# Designing a minibinder against a Bacteroidota acyl carrier protein

The target is an acyl carrier protein from Bacteroidota.

Target sequence: MENKTNQRTLYKVLRKTGVRRDRIKLEASFTDDLNFDQVDWALFVFYLEGLFKIQLEDQEITELSLVNDTLEIVNKRTKVEFS

Starting binder, 81 residues: EEFAKLSPEEIIRVARFSKPYMALILEYIKARKKKDSREALSEAIEMIRQLARRLKRKGVSPEVIELVVEVLIKMAKEELQ

Predicted complex (target, then binder):
Amino acid sequence: MENKTNQRTLYKVLRKTGVRRDRIKLEASFTDDLNFDQVDWALFVFYLEGLFKIQLEDQEITELSLVNDTLEIVNKRTKVEFS
Amino acid sequence: EEFAKLSPEEIIRVARFSKPYMALILEYIKARKKKDSREALSEAIEMIRQLARRLKRKGVSPEVIELVVEVLIKMAKEELQ
């Protein structure tokens, strides 16, 4: 399933960025719950774009607040299009 | 977070700049196959130091260089261990 695969990949991105498994939740805030600093953001962007093989718009990245916001973006980018 | 160091746009550029350089490091280390991870990491750190010296010579700001170096070292630790 694409959604479950993307969620697993996103959690892998967070682990590679350095986030402990027990802190990873869709409702977690990058700033308030995960305490991202500038290094964390750089690592996150690197692994996110690398593992999903996408390039986000700068605005999409700067507007991220919750882990779930990222999942929504990647789900849109990886959807097989039909409709 | 220390927001005064770099703008969000600069942070994004560092992430994207670091991608091809890390790829070069990993290809180089893989070509030397079966190297223990400590030696591989030491070689990666030396390559990153050489990059930092080149960036300094090109006039890149210390804050950008510091972020690039820290990011690449953490990437190397993750990928080589």
């Amino acid at each position: 399933m694409e959604n479950k695969t993307n969620q697993r990949t996103l959690y892998k991105v967070l682990r590679k960025t350095g986030v402990r498994r027990d802190r990873i939740k869709l409702e977690a805030s990058f700033t308030d719950d995960l305490n991202f600093d500038q290094v964390d953001w750089a690592l996150f962007v690197f692994y996110l774009e690398g593992l999903f093989k996408i390039q986000l718009e700068d605005q999409e990245i700067t507007e991220l607040s919750l882990v779930n916001d990222t999942l929504e973006i990647v789900n849109k980018r990886t959807k097989v299009e039909f409709s | 977070e220390e927001f005064a160091k770099l703008s969000p746009e600069e942070i994004i550029r560092v992430a994207r700049f670091s991608k091809p350089y890390m790829a070069l490091i990993l290809e180089y280390i893989k070509a030397r196959k079966k190297k223990d991870s400590r030696e591989a990491l030491s070689e990666a750190i030396e390559m990153i130091r050489q990059l930092a010296r080149r960036l300094k010579r090109k006039g890149v700001s210390p804050e950008v260089i510091e972020l690039v170096v820290e990011v690449l070292i953490k990437m190397a630790k993750e990928e080589l261990q």

Structures and outcomes alike are computed predictions of interface quality, with no experiment behind them.

## 1. I12R and M75V

This variant carried two changes, I12R in helix 1 and M75V in helix 3, and its predicted affinity fell sharply. In the running best, here the starting design, the binder's I12 packed on the target's D58 and I61, while M75 lay against L43 and F46. The model no longer placed the binder confidently, so no new contacts can be read. Arginine probably suits the greasy I61 poorly, though the two changes cannot be separated. The starting design remained the running best.

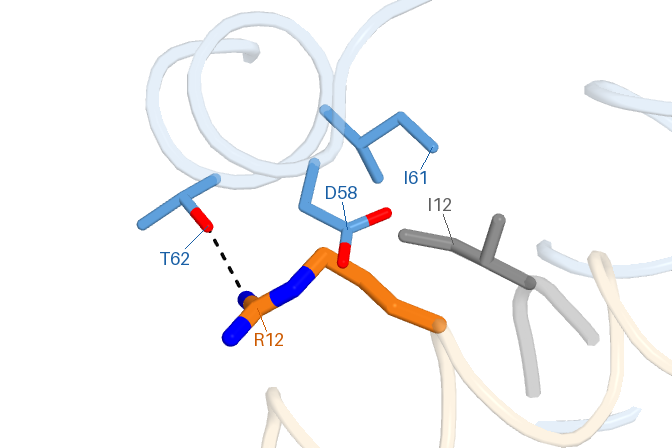
I12R, with the old side chain in gray, the new one in orange and target residues D58, I61 and T62 in blue. In every panel, a dashed line is a polar contact in that particular model; some don't hold up in repeat predictions, and the text doesn't count them.

## 2. L6F, A15G and K19R

L6F in the N-terminal loop came with A15G and K19R in helix 1, and predicted affinity dropped a long way. Before the changes, A15 packed on the target's A42 and V45, K19 lay on F46, and L6 only grazed Q38. The docking became uncertain, which hides the fate of these contacts. Glycine removes A15's small nonpolar side chain and tends to loosen a helix, a possible part of the loss. The running best was unchanged.

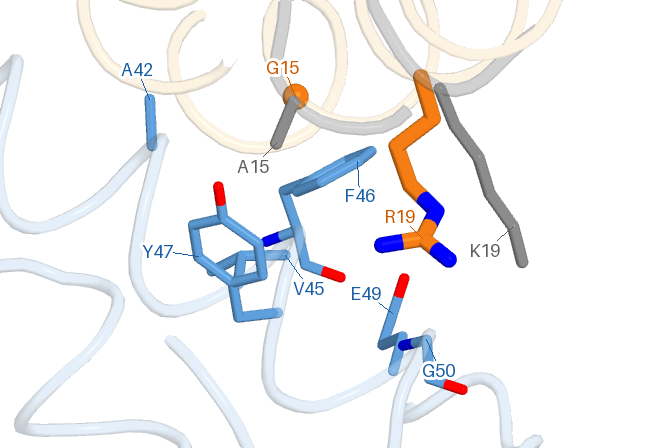
A15G and K19R, laid onto the earlier design's pose, near target residues A42, V45, F46, Y47, E49 and G50.

## 3. E1L, K19W and E70L

The next variant combined E1L at the N-terminus, K19W in helix 1 and E70L in helix 3; predicted affinity again fell heavily. Binder residue E1 had made only slight contact with the target's W41, while K19 packed on F46 and E70 on V39. With no trustworthy placement, the contacts don't show which change did the harm. One inference is that trading three charged side chains for greasy ones made the binder less specific about where it sat. None was carried forward.

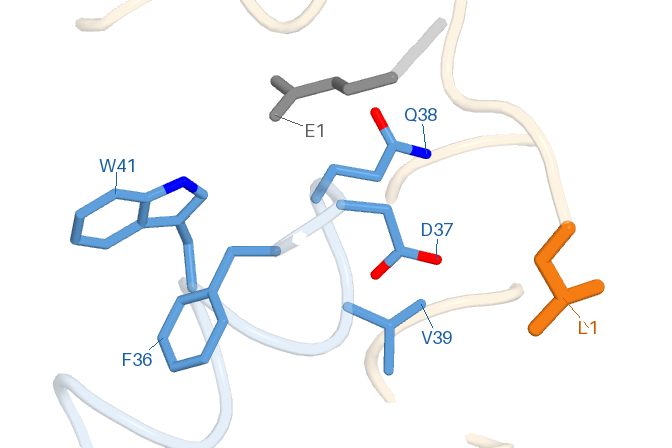
E1L, laid onto the earlier design's pose, near target residues F36, D37, Q38, V39 and W41.

## 4. L6T, P8T and A15W

Here L6T in the loop joined P8T and A15W in helix 1, and predicted affinity fell, though less steeply than in the variants before it. L6 and P8 had touched the target only lightly, at Q38 and T62. A15 was the better-buried position, resting on A42 and V45. The modelled pose was again unreliable, but tryptophan is far bulkier than alanine and may have been too large for that spot. The starting design stayed in place.

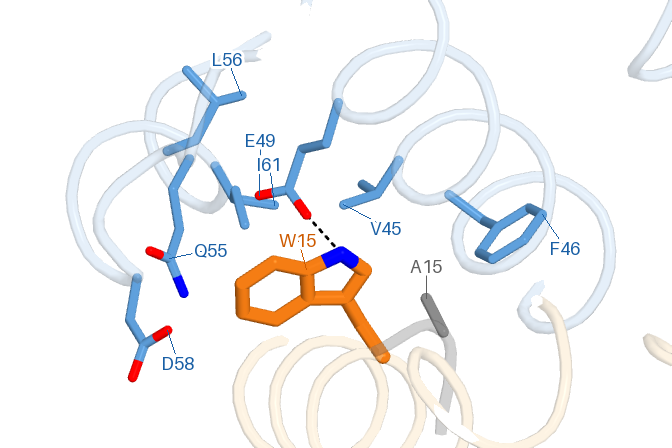
A15W, near target residues V45, F46, E49, Q55, L56, D58 and I61.

## 5. K5E and R16K

K5E in the loop and R16K in helix 1 were made together, and predicted affinity fell sharply. K5 had little to lose, with only a faint contact to the target's Q38. R16 was much busier: it formed salt bridges with E49 and D58, packed on Q55, and its side chain hydrogen-bonded to the backbone of L56. Lysine keeps the positive charge but offers fewer hydrogen bonds, so it may not have held that whole network. The pose was too uncertain to check, and neither change was kept.

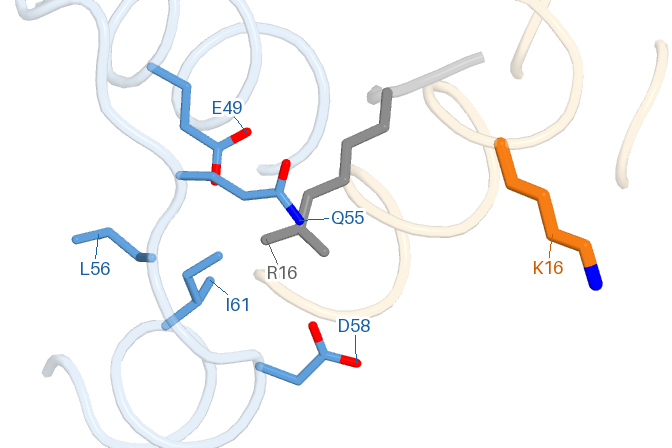
R16K, laid onto the earlier design's pose, near target residues E49, Q55, L56, D58 and I61.

## 6. A15D, V71L and E79D

A15D in helix 1 was paired with V71L and E79D in helix 3, and a large fall in predicted affinity followed. A15 had faced the nonpolar A42 and V45, V71 had packed on V39, and E79 had bridged to the target's K16 and hydrogen-bonded to Y47. A charged aspartate against A42 and V45 is the likeliest misfit, but no reliable pose emerged to confirm it. The running best stood.

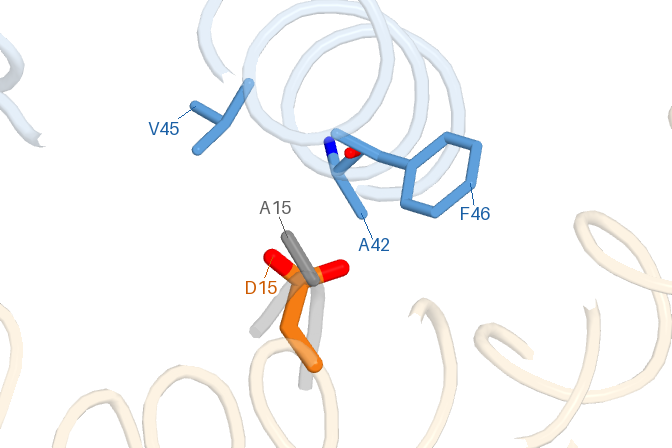
A15D, laid onto the earlier design's pose, near target residues A42, V45 and F46.

## 7. K5I, A15S and R16F

This variant brought K5I in the loop together with A15S and R16F in helix 1, and predicted affinity fell far. Phenylalanine cannot form the salt bridges R16 made with the target's E49 and D58, a plausible main cost. Serine also placed a polar group where A15 had met A42 and V45. The model gave no dependable placement, so the shares of blame stay open. All three changes were dropped.

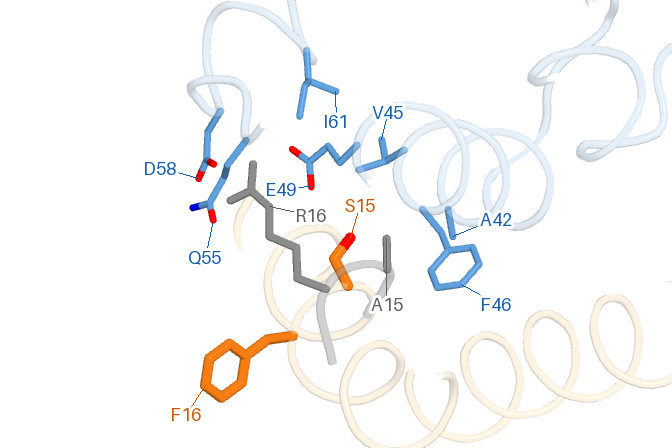
R16F and A15S, laid onto the earlier design's pose, near target residues A42, V45, F46, E49, Q55, D58 and I61.

## 8. R16M, E70D and E78D

R16M in helix 1 was tried with E70D and E78D in helix 3, and again predicted affinity fell by a wide margin. Methionine is uncharged, so the bridges from R16 to the target's E49 and D58 could not survive. At the other end of the interface, E78 had packed on K16 and paired with its charge; aspartate keeps that charge on a shorter side chain. The binding pose was unclear, and the starting design was retained.

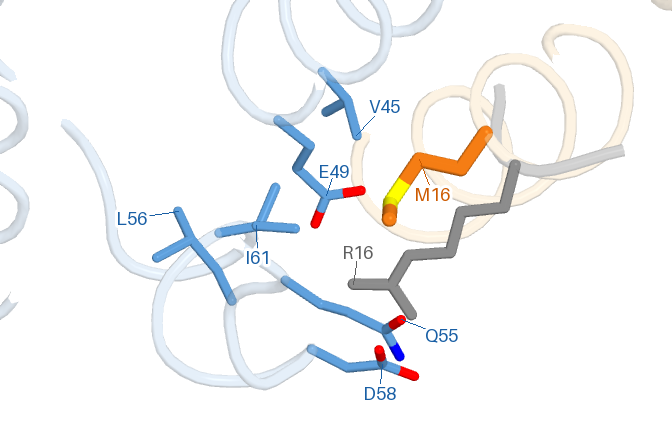
R16M, laid onto the earlier design's pose, near target residues V45, E49, Q55, L56, D58 and I61.

## 9. L6F, R16K and E70Q

L6F in the loop, R16K in helix 1 and E70Q in helix 3 formed the next variant, whose predicted affinity fell sharply. R16 again had the most at stake, with its contacts to the target's E49, Q55, L56 and D58, whereas L6 barely met Q38 and E70 packed on V39. As before, lysine may be a poor stand-in for arginine here. The model could not settle on a pose, and nothing was carried forward.

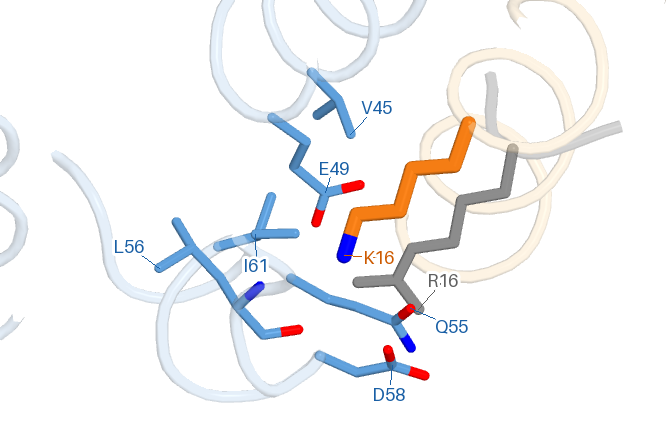
R16K, laid onto the earlier design's pose, near target residues V45, E49, Q55, L56, D58 and I61.

## 10. I11V, L67K and E79D

I11V in helix 1 accompanied L67K and E79D in helix 3, and predicted affinity fell a long way. I11 had packed on the target's Q38, W41 and A42, L67 on Q38 and V39, and E79 had bridged to K16. Lysine at 67 set a charge against the nonpolar V39, perhaps the poorest match of the three. Without a confident pose, that remains a guess. The running best did not change.

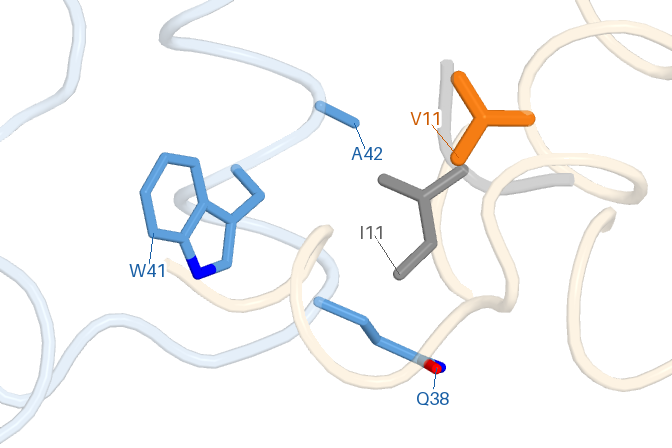
I11V, laid onto the earlier design's pose, near target residues Q38, W41 and A42.

## 11. L26Y, A31E and R54D

L26Y and A31E in helix 1 were combined with R54D in helix 2, and predicted affinity rose greatly. The binder shifted on the target. Y26 now packed on F46, which L26 had not steadily touched, an aromatic pairing that may have helped. K19 gave up F46 for a salt bridge with E49, L6 gained D37 and Q38, and I11 let go of Q38 and A42. E31 and D54 made no steady contact, so the contacts do not explain what they added. All three changes entered the running best.

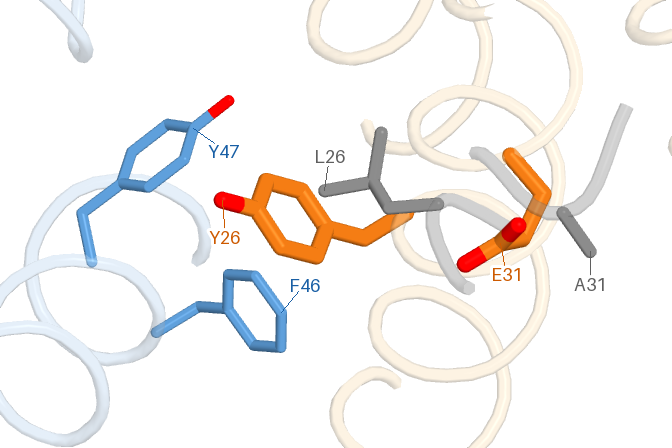
L26Y and A31E, with the old binder laid onto the new pose, near target residues F46 and Y47.

## 12. P62E and M75L

P62E and M75L, both in helix 3, were added to that design, and predicted affinity rose again, by a plain margin. E62 touched nothing steadily, as P62 had before it. L75 kept the old contact with the target's F46 and exchanged L43 for Y47; leucine is nonpolar and suits those aromatic neighbors. Nearby, K74 lost a salt bridge with D40 and packed on V39 instead. Both changes were carried forward, though their effects were not separated.

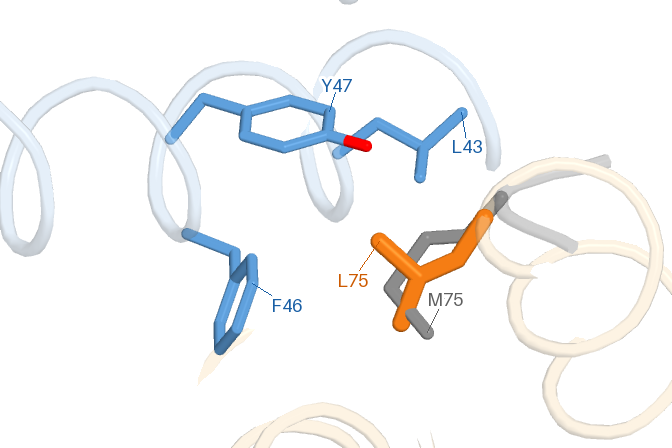
M75L, near target residues L43, F46 and Y47.

## 13. L6V and E70D

With L6V in the loop and E70D in helix 3, predicted affinity held about level. V6 kept the target's D37 and Q38 and also reached W41, while D70 made only slight contact with V39, which E70 had packed against. K74 regained its bridge to D40 but left V39. These small gains and losses may simply have offset each other. The running best kept L6 and E70.

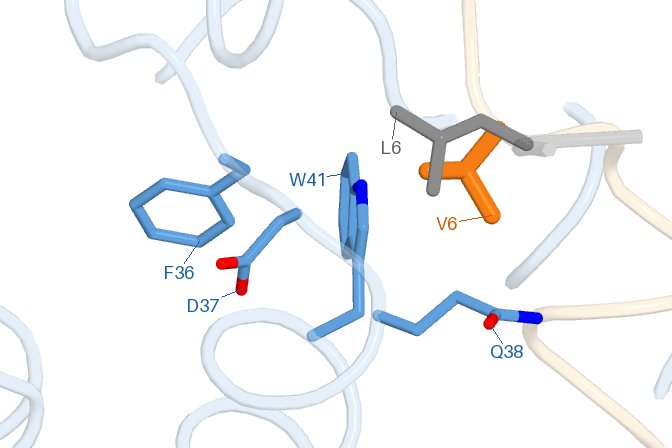
L6V, near target residues F36, D37, Q38 and W41.

## 14. E1Q, K19R and A23E

E1Q at the N-terminus was joined by K19R and A23E in helix 1, and predicted affinity rose plainly. R19 kept the salt bridge that K19 had made with the target's E49 and also packed on F46. Arginine's larger, flat charged group can plausibly do both jobs. Q1 made no steady contact and E23 only brushed F46. Elsewhere I12 reached T62, M22 reached L43 and E79 packed on Y47. All three changes joined the running best.

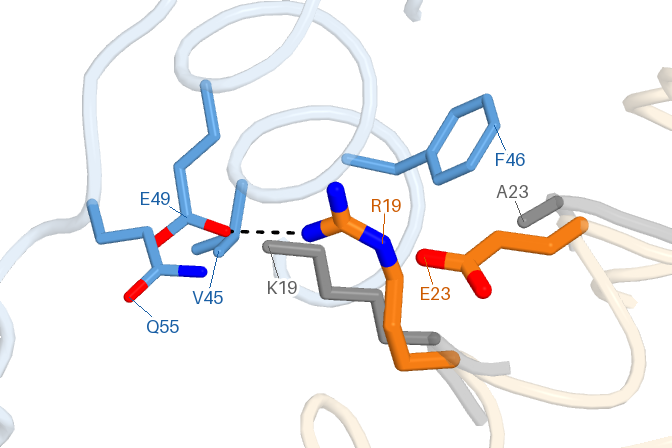
K19R and A23E, near target residues V45, F46, E49 and Q55.

## 15. K30Q and E78V

K30Q in helix 1 and E78V in helix 3 came next, and predicted affinity fell. Neither K30 nor Q30 had a steady contact. V78 still packed on the target's K16 and Y47, but the salt bridge from E78 to K16 was gone, since valine has no charge. That loss is the clearest candidate for the fall, even with K74 now bridging to D40. Neither change was kept.

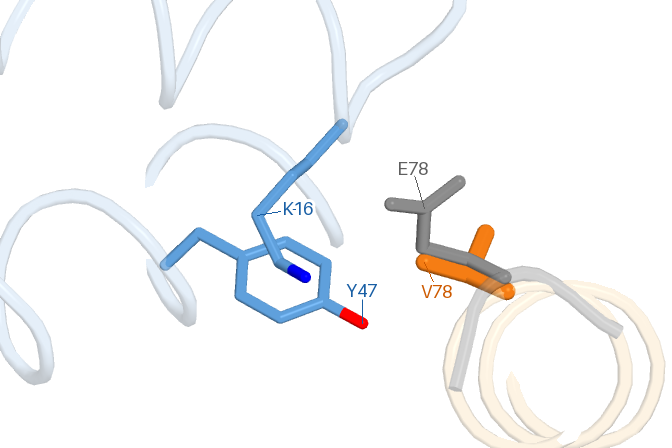
E78V, near target residues K16 and Y47.

## 16. P8L and E78V

P8L in helix 1 was set beside E78V, and predicted affinity fell here too. L8 kept the target's T62 and added W41, and the backbone of L6 formed a hydrogen bond to Q38. Against that, V78 lost both the bridge to K16 and the packing on Y47, while Y26 came away from F46 and M22 from L43. The missing charge pair again offers a reasonable explanation. The running best stayed put.

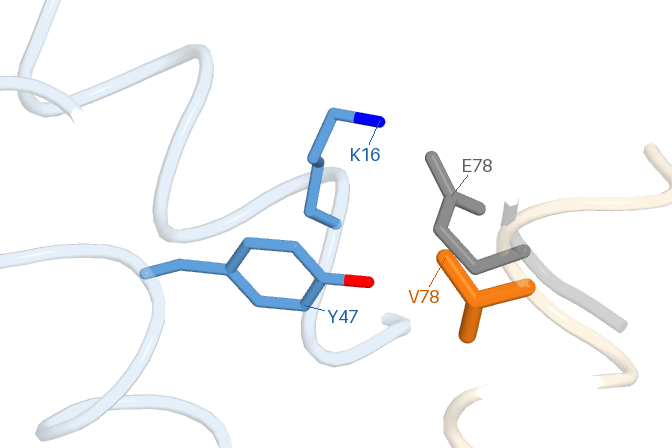
E78V in the variant with P8L, near target residues K16 and Y47.

## 17. L67F and E78V

L67F and E78V, both in helix 3, also lowered predicted affinity. F67 packed on the target's Q38 and V39, which L67 had only skimmed, so this position gained contact. V78 stayed on K16 and Y47 without the salt bridge. I12 lost T62, A15 lost A42 and V71 lost L43. The larger ring at 67 evidently did not make up for the losses elsewhere. Both changes were set aside.

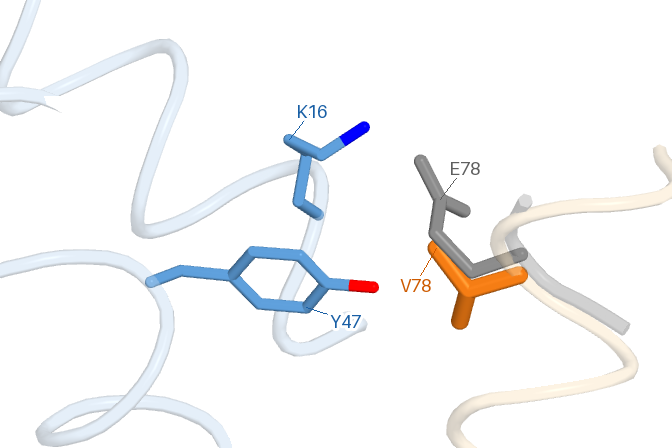
E78V in the variant with L67F, near target residues K16 and Y47.

## 18. I12A, L67F and E78V

I12A in helix 1 was added to the previous pair, and predicted affinity fell sharply, further below the running best than that pair alone. A12 still met the target's D58 and I61 but lost T62. Since I12A is the only difference between the two variants, it probably deepened the fall, in keeping with alanine's smaller nonpolar surface. F67 packed on Q38, V39 and A42, and V78 kept only Y47. The running best was unchanged.

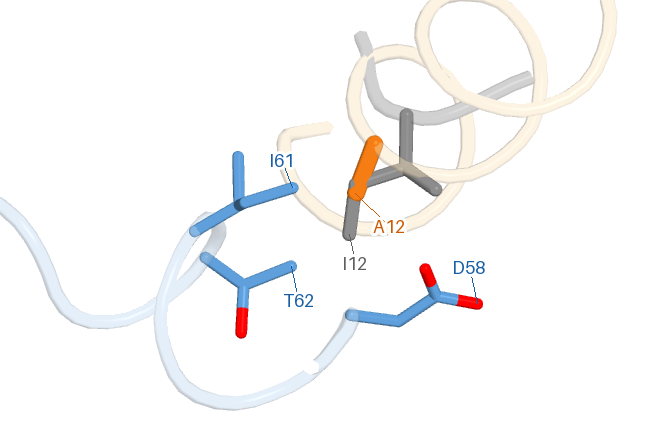
I12A, near target residues D58, I61 and T62.

The best design overall was therefore the one from variant 14, with predicted affinity far above the start. It carries E1Q, K19R, A23E, L26Y, A31E, R54D, P62E and M75L.

Final binder: QEFAKLSPEEIIRVARFSRPYMELIYEYIKERKKKDSREALSEAIEMIRQLARDLKRKGVSEEVIELVVEVLIKLAKEELQ

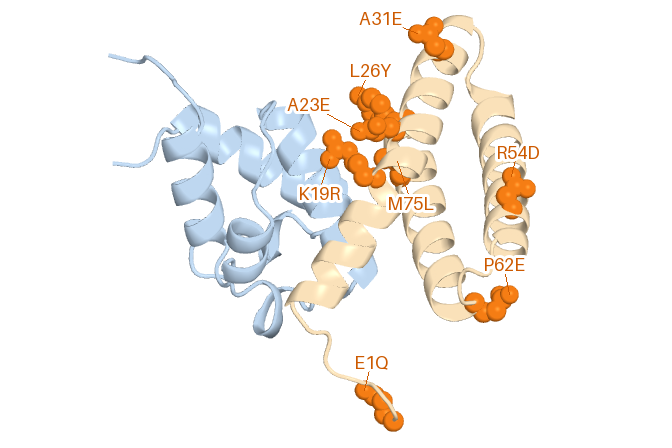
The whole final complex, with the target in pale blue, the binder in pale orange and the side chains that differ from the start as orange spheres.

## What this target wants from a binder

The predictions favor a binder whose two outer helices, 1 and 3, grip the target with a greasy center and charged edges.

In helix 1, position 12 wants a sizeable nonpolar side chain for I61 and T62. Arginine and alanine both came with large falls, and the alanine result is the better isolated. Position 15 appears to want alanine itself: glycine, serine, aspartate and tryptophan all accompanied losses, though never alone. Position 16 favors arginine, facing E49 and D58; lysine, methionine and phenylalanine all sat in much weaker variants, again with other changes present. Arginine at 19 and tyrosine at 26 both meet F46, and R19 also pairs with E49. K19R did appear in one early failure, so its benefit may depend on its surroundings.

In helix 3, leucine at 75 suits F46 and Y47. Position 78 wants glutamate for K16: valine accompanied a fall every time, and aspartate did so once. E79 also pairs with K16, and both variants with the shorter aspartate there did poorly, though in mixed company. Position 70 looks more tolerant, since aspartate there once left the prediction level.

The things to avoid are charge against the nonpolar patch, lost charge at the K16, E49 and D58 contacts, and the assumption that more packing at one position, as with F67, will repay losses elsewhere. The contributions of E31, D54 and E62, which touch nothing steadily, remain unexplained.